The binder, a nanobody, covers a largely helical surface of an M48 family metallopeptidase from an uncultured Alistipes species, along with neighboring loops and the tail of the chain. All structures and binding outcomes here come from computed models of the complex, not from measurements.

Target sequence: RAALPPQLDPREEREQTEALRRAAQADLPPRIERLARQKGLRYAGLTIRAARTKWGSCSGRNTISLNLYLMTLPEHLRDFVILHELCHTVHHDHSPRFHALLDRLTGGREKELARELKRFAIRG

Starting nanobody sequence: QVQLQESGGGLVQPGGSLRLSCAASGRTSGTFAWGWFRQAPGKGREFVASITLLIGNTDYTDSVKGRFTISRDNAKNTMYLQMNNLKPEDTATYYCARTKSFSPRISPGDEAHWGQGTQVTVSS

Co-folded model of the target and the binder:
């Protein structure tokens, strides 16, 4: 479990958060559109929000929510989270079929990437 | 606008330890990650370790994992690199950098503010 960072000066924290939100709004919509197209997947809508416990989610109606803190991840893990949520538009559980799809879409690297992602903390 | 000053380098025997410090002064706005790079004679500058400012996510190059630990003290505006079990191949000039990347996976080509460097020599 990664240690929580010491608090920043309040002005710096607001500046960092605002910059992060703007970056997420610029990066995440075209990123999910590109990944969906490349993998032949579809989704009904996208929201970008801050969340404390999840990098993303997918509703039963295939609306995907992405955490703006994805911008603090290495790009390949940002892509992995997005692919994970896109796979939920096909399989709304974590069945063997879901994992097989995600593993295929990541070139056989699902378990490796999931393990790597656990090393990163979310701060909402 | 930010100024970075490294310290703590020196000559140490194999298996020894050093703690590098990087003190920041001036305005740090527009930078989102803090890291260490190193350059050995005849080689390019390479990534060693990083920490993101808002979230505190860290990354390390493989050859230092388990031996080096990056940390920071926001009250002192200082970042540290604890280097344990040092090896001759760790010999290099170590540079502190503040980068515009939100991600801990940073490279020497990223837009950054650099310190002057501190020499670490590991020799019998």
């Amino acid at each position: 479990r990664a240690a929580l960072p010491p608090q920043l000066d309040p002005r710096e924290e607001r500046e960092q958060t605002e910059a992060l939100r703007r970056a997420a709004q610029a990066d995440l919509p075209p990123r999910i559109e590109r990944l969906a197209r490349q993998k032949g997947l579809r989704y009904a809508g996208l929201t970008i929000r801050a969340a404390r416990t999840k990098w993303g989610s997918c509703s039963g109606r295939n609306t995907i929510s992405l955490n703006l803190y994805l911008m603090t991840l290495p790009e390949h893990l940002r892509d992995f989270v997005i692919l994970h949520e896109l796979c939920h538009t096909v399989h709304h559980d974590h069945s063997p079929r879901f994992h097989a799809l995600l593993d295929r879409l990541t070139g056989g690297r699902e378990k490796e990437l999931a393990r790597e992602l656990k090393r990163f903390a979310i701060r909402g | 606008q930010v100024q970075l000053q490294e310290s703590g380098g020196g000559l140490v025997q194999p298996g020894g330890s050093l703690r590098l410090s990087c003190a920041a002064s001036g305005r740090t706005s527009g930078t989102f990650a803090w890291g260490w790079f190193r350059q050995a004679p005849g080689k390019g500058r390479e990534f060693v370790a990083s920490i993101t400012l808002l979230i505190g996510n860290t990354d390390y190059t493989d050859s230092v994992k388990g031996r080096f630990t990056i940390s920071r003290d926001n009250a002192k505006n200082t970042m540290y690199l604890q280097m344990n079990n040092l090896k001759p191949e760790d010999t290099a000039t170590y540079y502190c950098a503040r980068t515009k990347s939100f991600s801990p996976r940073i490279s020497p080509g990223d837009e950054a503010h650099w310190g002057q460097g501190t020499q670490v020599t590991v020799s019998s």

Numbering runs sequentially along each chain, not by an antibody scheme. Every substitution is made in the nanobody, and each candidate is compared with the template, the best design up to that point.

## Candidate 1: position 102

F to S at position 102 removes a CDR3 ring that rests on target helix residues A19, L20 and A23. The substitution is predicted to disfavor binding. The model gives no reliable placement for the complex, plausibly because a small polar side chain cannot cover this nonpolar patch.

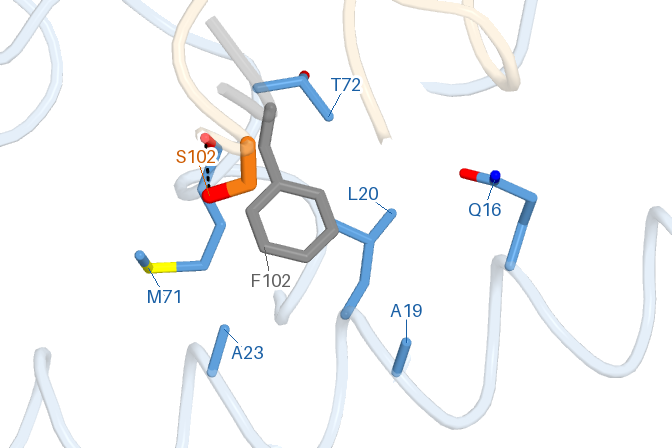
F to S at position 102 near target A19, L20 and A23, with the old side chain gray, the new one orange and target residues blue. Here and below, any dashes link polar atoms that lie close in one sampled model; the text counts only contacts that most of the models share.

## Candidate 2: position 57

N to S at position 57 shortens a CDR2 residue that lies against target F120 and hydrogen bonds to the backbone of A121. Predicted affinity probably stays level with the template. Serine only grazes F120, the hydrogen bond is gone, and binder P104 leaves target P74. That bond appears dispensable, and the starting design remains the template.

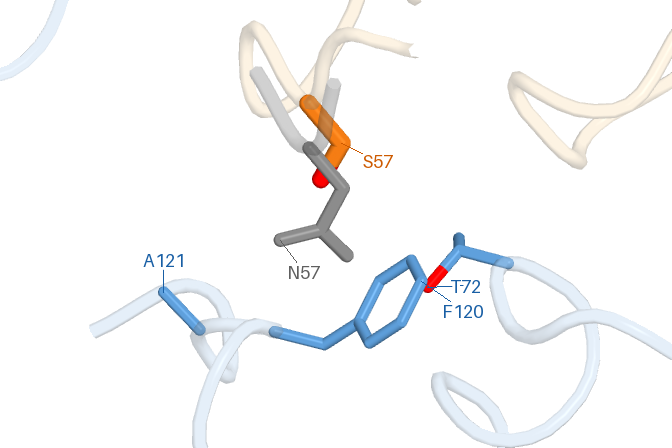
N to S at position 57, with target T72, F120 and A121.

## Candidate 3: position 57

N to L at position 57 replaces the same amide, beside target F120 and A121, with a hydrocarbon of similar size. In the prediction, this hurts binding. No dependable pose emerges. The missing hydrogen bond is an insufficient explanation, since serine also lacks it.

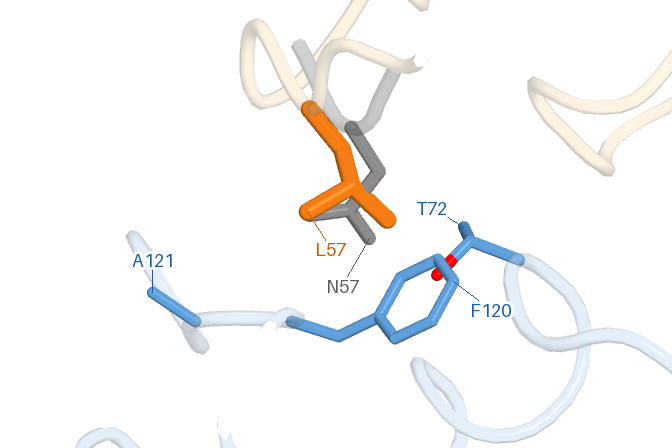
N to L at position 57, with target T72, F120 and A121.

## Candidate 4: position 102

F to Y at position 102 adds a hydroxyl to the ring over target A19, L20 and A23. Its modelled influence on binding is neutral. Tyrosine covers the same patch, suggesting that the ring is what counts. Binder I55 also reaches target I122, and binder D59 forms a salt bridge with target R119, but the template is unchanged.

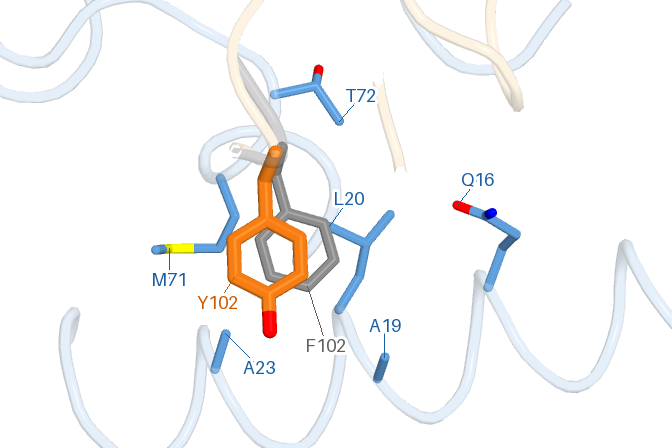
F to Y at position 102, with target A19, L20 and A23.

## Candidate 5: position 53

L to I at position 53 moves the branch point of a CDR2 side chain that only brushes target L8 and Q16. Predicted affinity probably rises above the template. Isoleucine settles against L8, although binder P104 loses target P74. The new shape likely fits the target leucine more closely, and this candidate becomes the template.

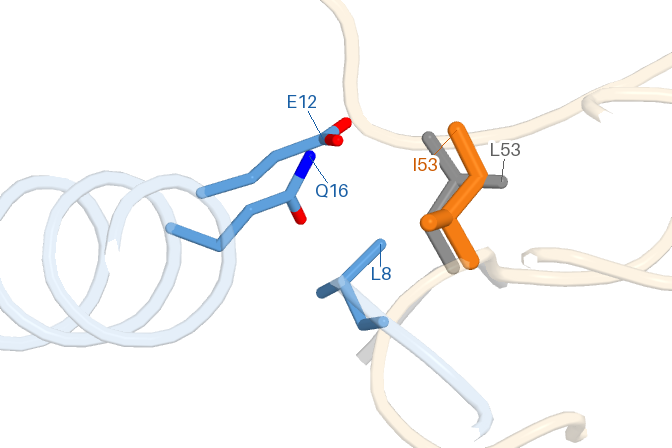
L to I at position 53, with target L8, E12 and Q16.

## Candidate 6: positions 53 and 57

I to F at position 53 comes together with N to K at position 57. The old residues touch target L8 and the F120–A121 stretch, respectively. The pair is computed to hurt binding severely, and the complex has no trustworthy pose. The ring may crowd L8, or the lysine may be repelled by target R119, but the effects cannot be separated.

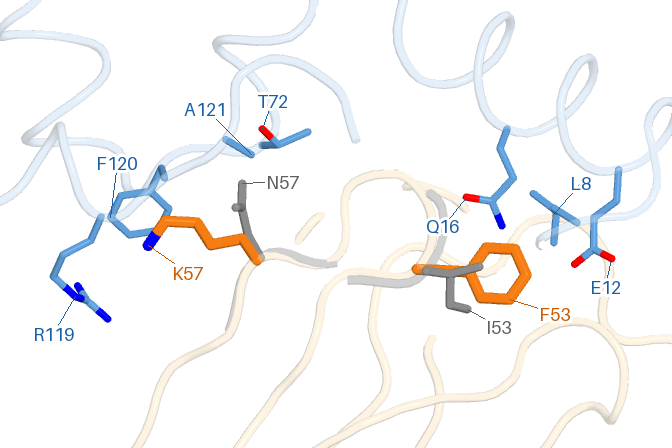
I to F at position 53 and N to K at position 57, laid onto the template's pose, with target L8, Q16, R119, F120 and A121.

## Candidate 7: position 55

I to R at position 55 alters a CDR2 residue nestled against target Y69, T72 and R123. The substitution is expected to disfavor binding. The model cannot place this variant with confidence. A long, positive side chain may be hard to accommodate so near R123.

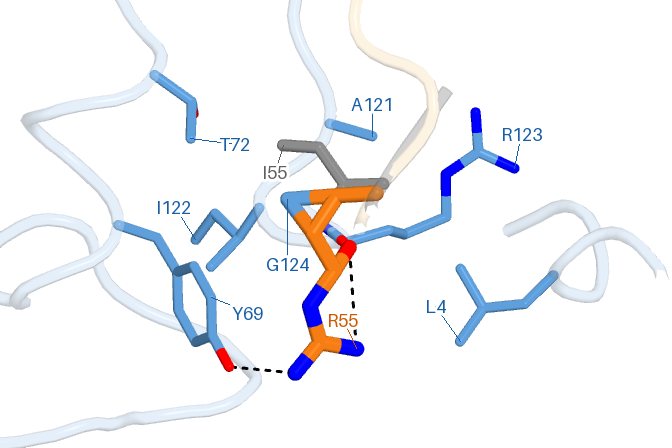
I to R at position 55, with target Y69, T72 and R123.

## Candidate 8: position 57

N to L at position 57 returns, now in the template carrying I53, where asparagine still engages target F120 and the A121 backbone. Predicted affinity probably matches the template.

Leucine packs against F120 and A121. Binder I53, L54 and F102 pick up target Q16, T17 and M71, respectively, while binder I55 lets go of target T72 and R123. The contrast with candidate 3 suggests that tolerance for leucine depends on the surrounding loop. N57 stays.

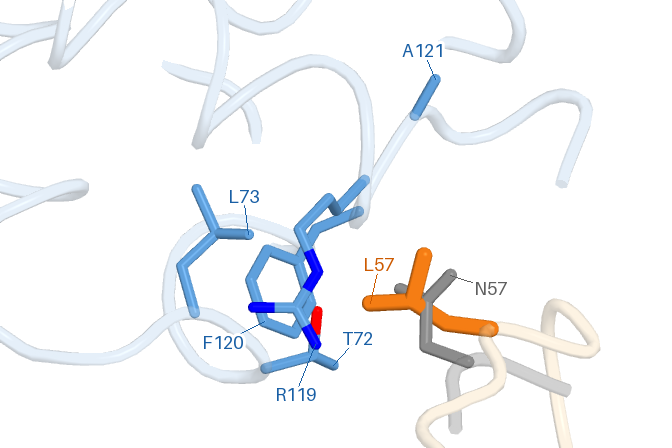
N to L at position 57 in the I53 template, with target R119, F120 and A121.

## Candidate 9: position 102

F to L at position 102 trades the ring on target A19, L20 and A23 for a smaller nonpolar group. This hurts modelled binding. Leucine reaches only L20. Taken with serine and tyrosine, the result suggests that the patch needs the breadth of an aromatic ring.

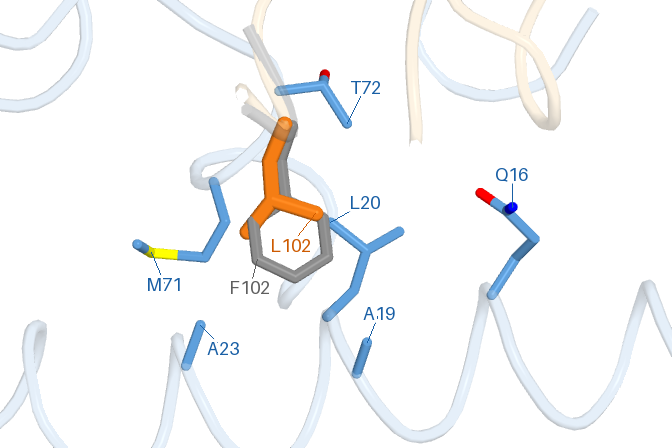
F to L at position 102, with target A19, L20 and A23.

## Candidate 10: positions 28 and 58

T to K at position 28 in CDR1 is paired with T to R at position 58 in CDR2. In the template, these threonines merely skim target E12 and R119, respectively. Together the substitutions have a neutral predicted influence on binding.

K28 still only skims E12, and R58 finds no lasting partner, so both probably sit too far out for their charges to matter much. Binder I53 gains target Q16 and binder F102 gains target M71, but neither substitution is kept.

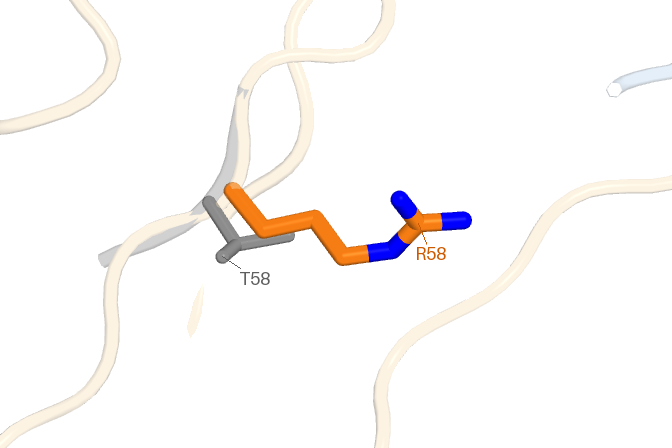
T to R at position 58, with no target residue near enough to be drawn.

## Candidate 11: position 104

P to V at position 104 replaces a CDR3 proline that now leans on target F120. Predicted affinity probably climbs far above the template.

Valine keeps the F120 contact and adds a backbone-to-backbone hydrogen bond with target T72, while binder F102 extends to target M71. Proline has no backbone NH to donate, so freeing that group while retaining a compact nonpolar side chain is a likely reason. The template now carries I53 and V104.

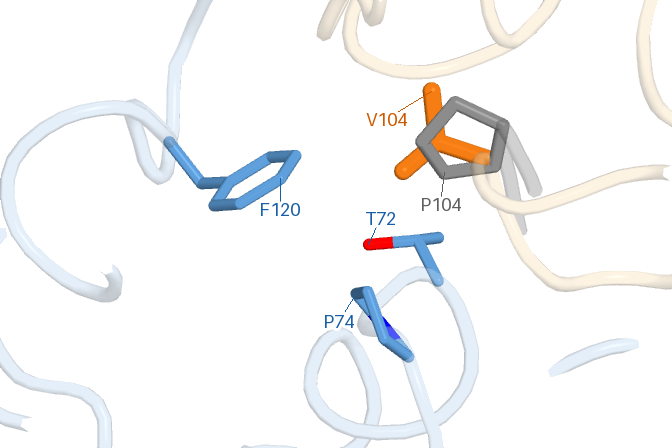
P to V at position 104, with target T72, P74 and F120.

## Candidate 12: position 55

I to V at position 55 trims a carbon from the side chain touching target Y69 and T72. The model indicates that this hurts binding.

Valine contacts Y69, A121 and R123 but misses T72. Binder T58 gains a backbone hydrogen bond to target R119, and binder K65 moves away from that like charge. These changes look helpful, so the contacts explain the result poorly, though losing T72 may contribute.

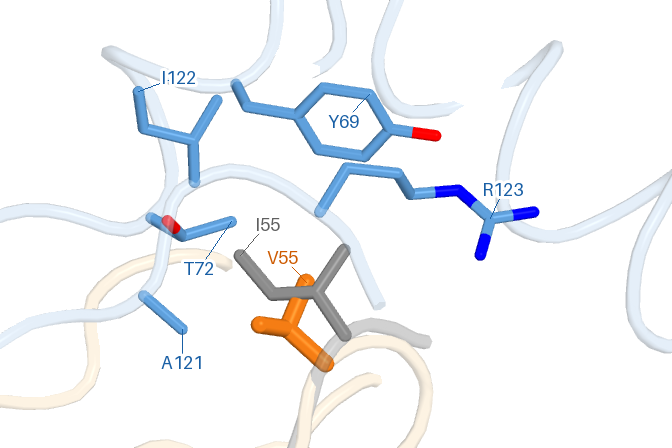
I to V at position 55, with target Y69, T72, A121 and R123.

## Candidate 13: positions 32 and 55

F to Y at position 32 in CDR1 accompanies I to N at position 55. The phenylalanine rests on target Q16 and A19, and the isoleucine on target Y69 and T72. The combination is predicted to favor binding.

Y32 keeps the old ring's contacts. N55 packs against Y69, T72 and R123, hydrogen bonds to T72 and the I122 backbone, and pairs its own backbone with that of target G124. Binder L54 also reaches target L20, and framework N74 lies against target Q7 and bonds to its backbone. A short, neutral amide plausibly suits the exposed backbone of the target's tail, but neither substitution is tested alone. Both enter the template.

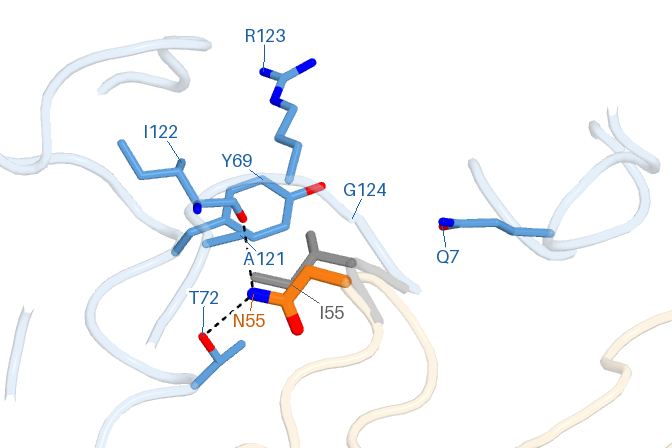
I to N at position 55, with target Y69, T72, I122, R123 and G124.

## Candidate 14: position 98

R to S at position 98 removes a CDR3 arginine that forms a salt bridge with target E12 in the starting design but only grazes Q16 in the template. Predicted affinity probably sinks below the template.

Serine makes no consistent target contact. Binder N55 gains a hydrogen bond to the target A121 backbone, but binder N74 loses its packing on target Q7, and binder R105 its salt bridge with target E116. R98 may act indirectly by supporting the shape of CDR3, and it is retained.

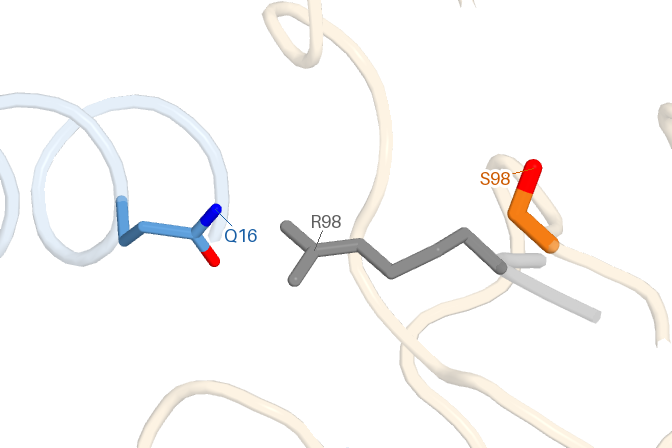
R to S at position 98, with target Q16.

## Candidate 15: position 105

R to V at position 105 replaces a CDR3 residue that lies on target P74 and forms a salt bridge with E116. This is computed to hurt binding.

Valine keeps P74 but cannot pair with E116, the likeliest cost. Binder S103 gains target T72, while binder L54 and N74 lose target L20 and Q7, respectively. The template stands.

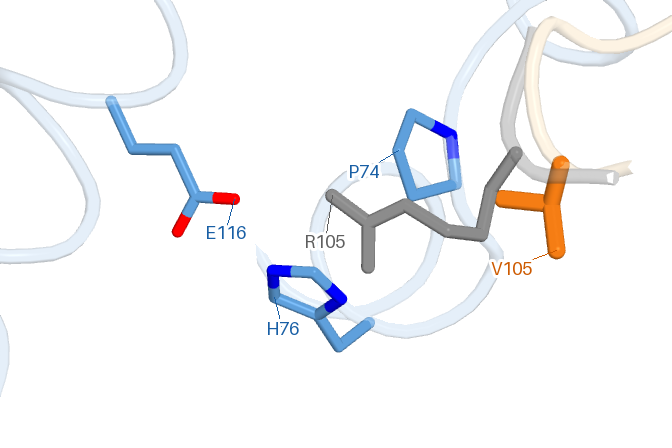
R to V at position 105, with target P74, H76 and E116.

## The design and its target

Candidate 13 is the best design overall, carrying Y32, I53, N55 and V104. Its interface is modelled with confidence, and its predicted binding is far better than that of the starting design.

Final nanobody sequence: QVQLQESGGGLVQPGGSLRLSCAASGRTSGTYAWGWFRQAPGKGREFVASITILNGNTDYTDSVKGRFTISRDNAKNTMYLQMNNLKPEDTATYYCARTKSFSVRISPGDEAHWGQGTQVTVSS

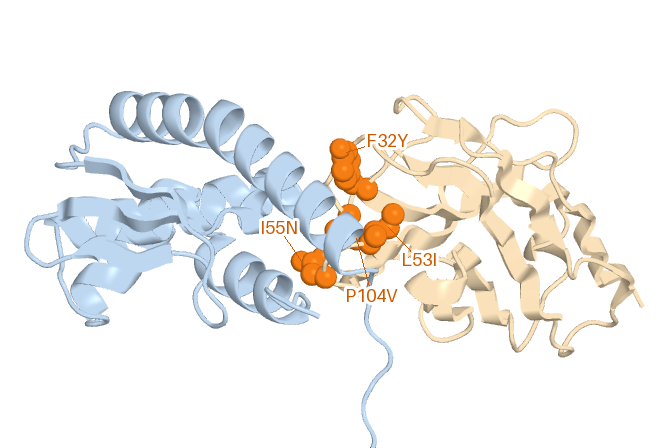
The whole final complex, with the target pale blue, the binder pale orange and side chains that differ from the start as orange spheres.

In CDR3, the predictions favor an aromatic ring at binder position 102, spread over target A19, L20 and A23. They favor valine at 104, which packs on target P74 and F120 while its backbone bonds to T72. Arginine is preferred at 105, opposite target E116, and at 98, despite little direct contact there.

In CDR2, they favor isoleucine at 53 against target L8, and asparagine at 55 between target T72 and the tail. The latter is supported only in combination with tyrosine at 32, which lies over target Q16 and A19. Position 57 tolerates serine, and leucine in one setting, but neither improves on asparagine.

The predictions argue against small or nonaromatic residues at 102, proline at 104, arginine or valine at 55, and phenylalanine at 53 combined with lysine at 57. Adding positive charges together at peripheral positions 28 and 58 brings no predicted gain.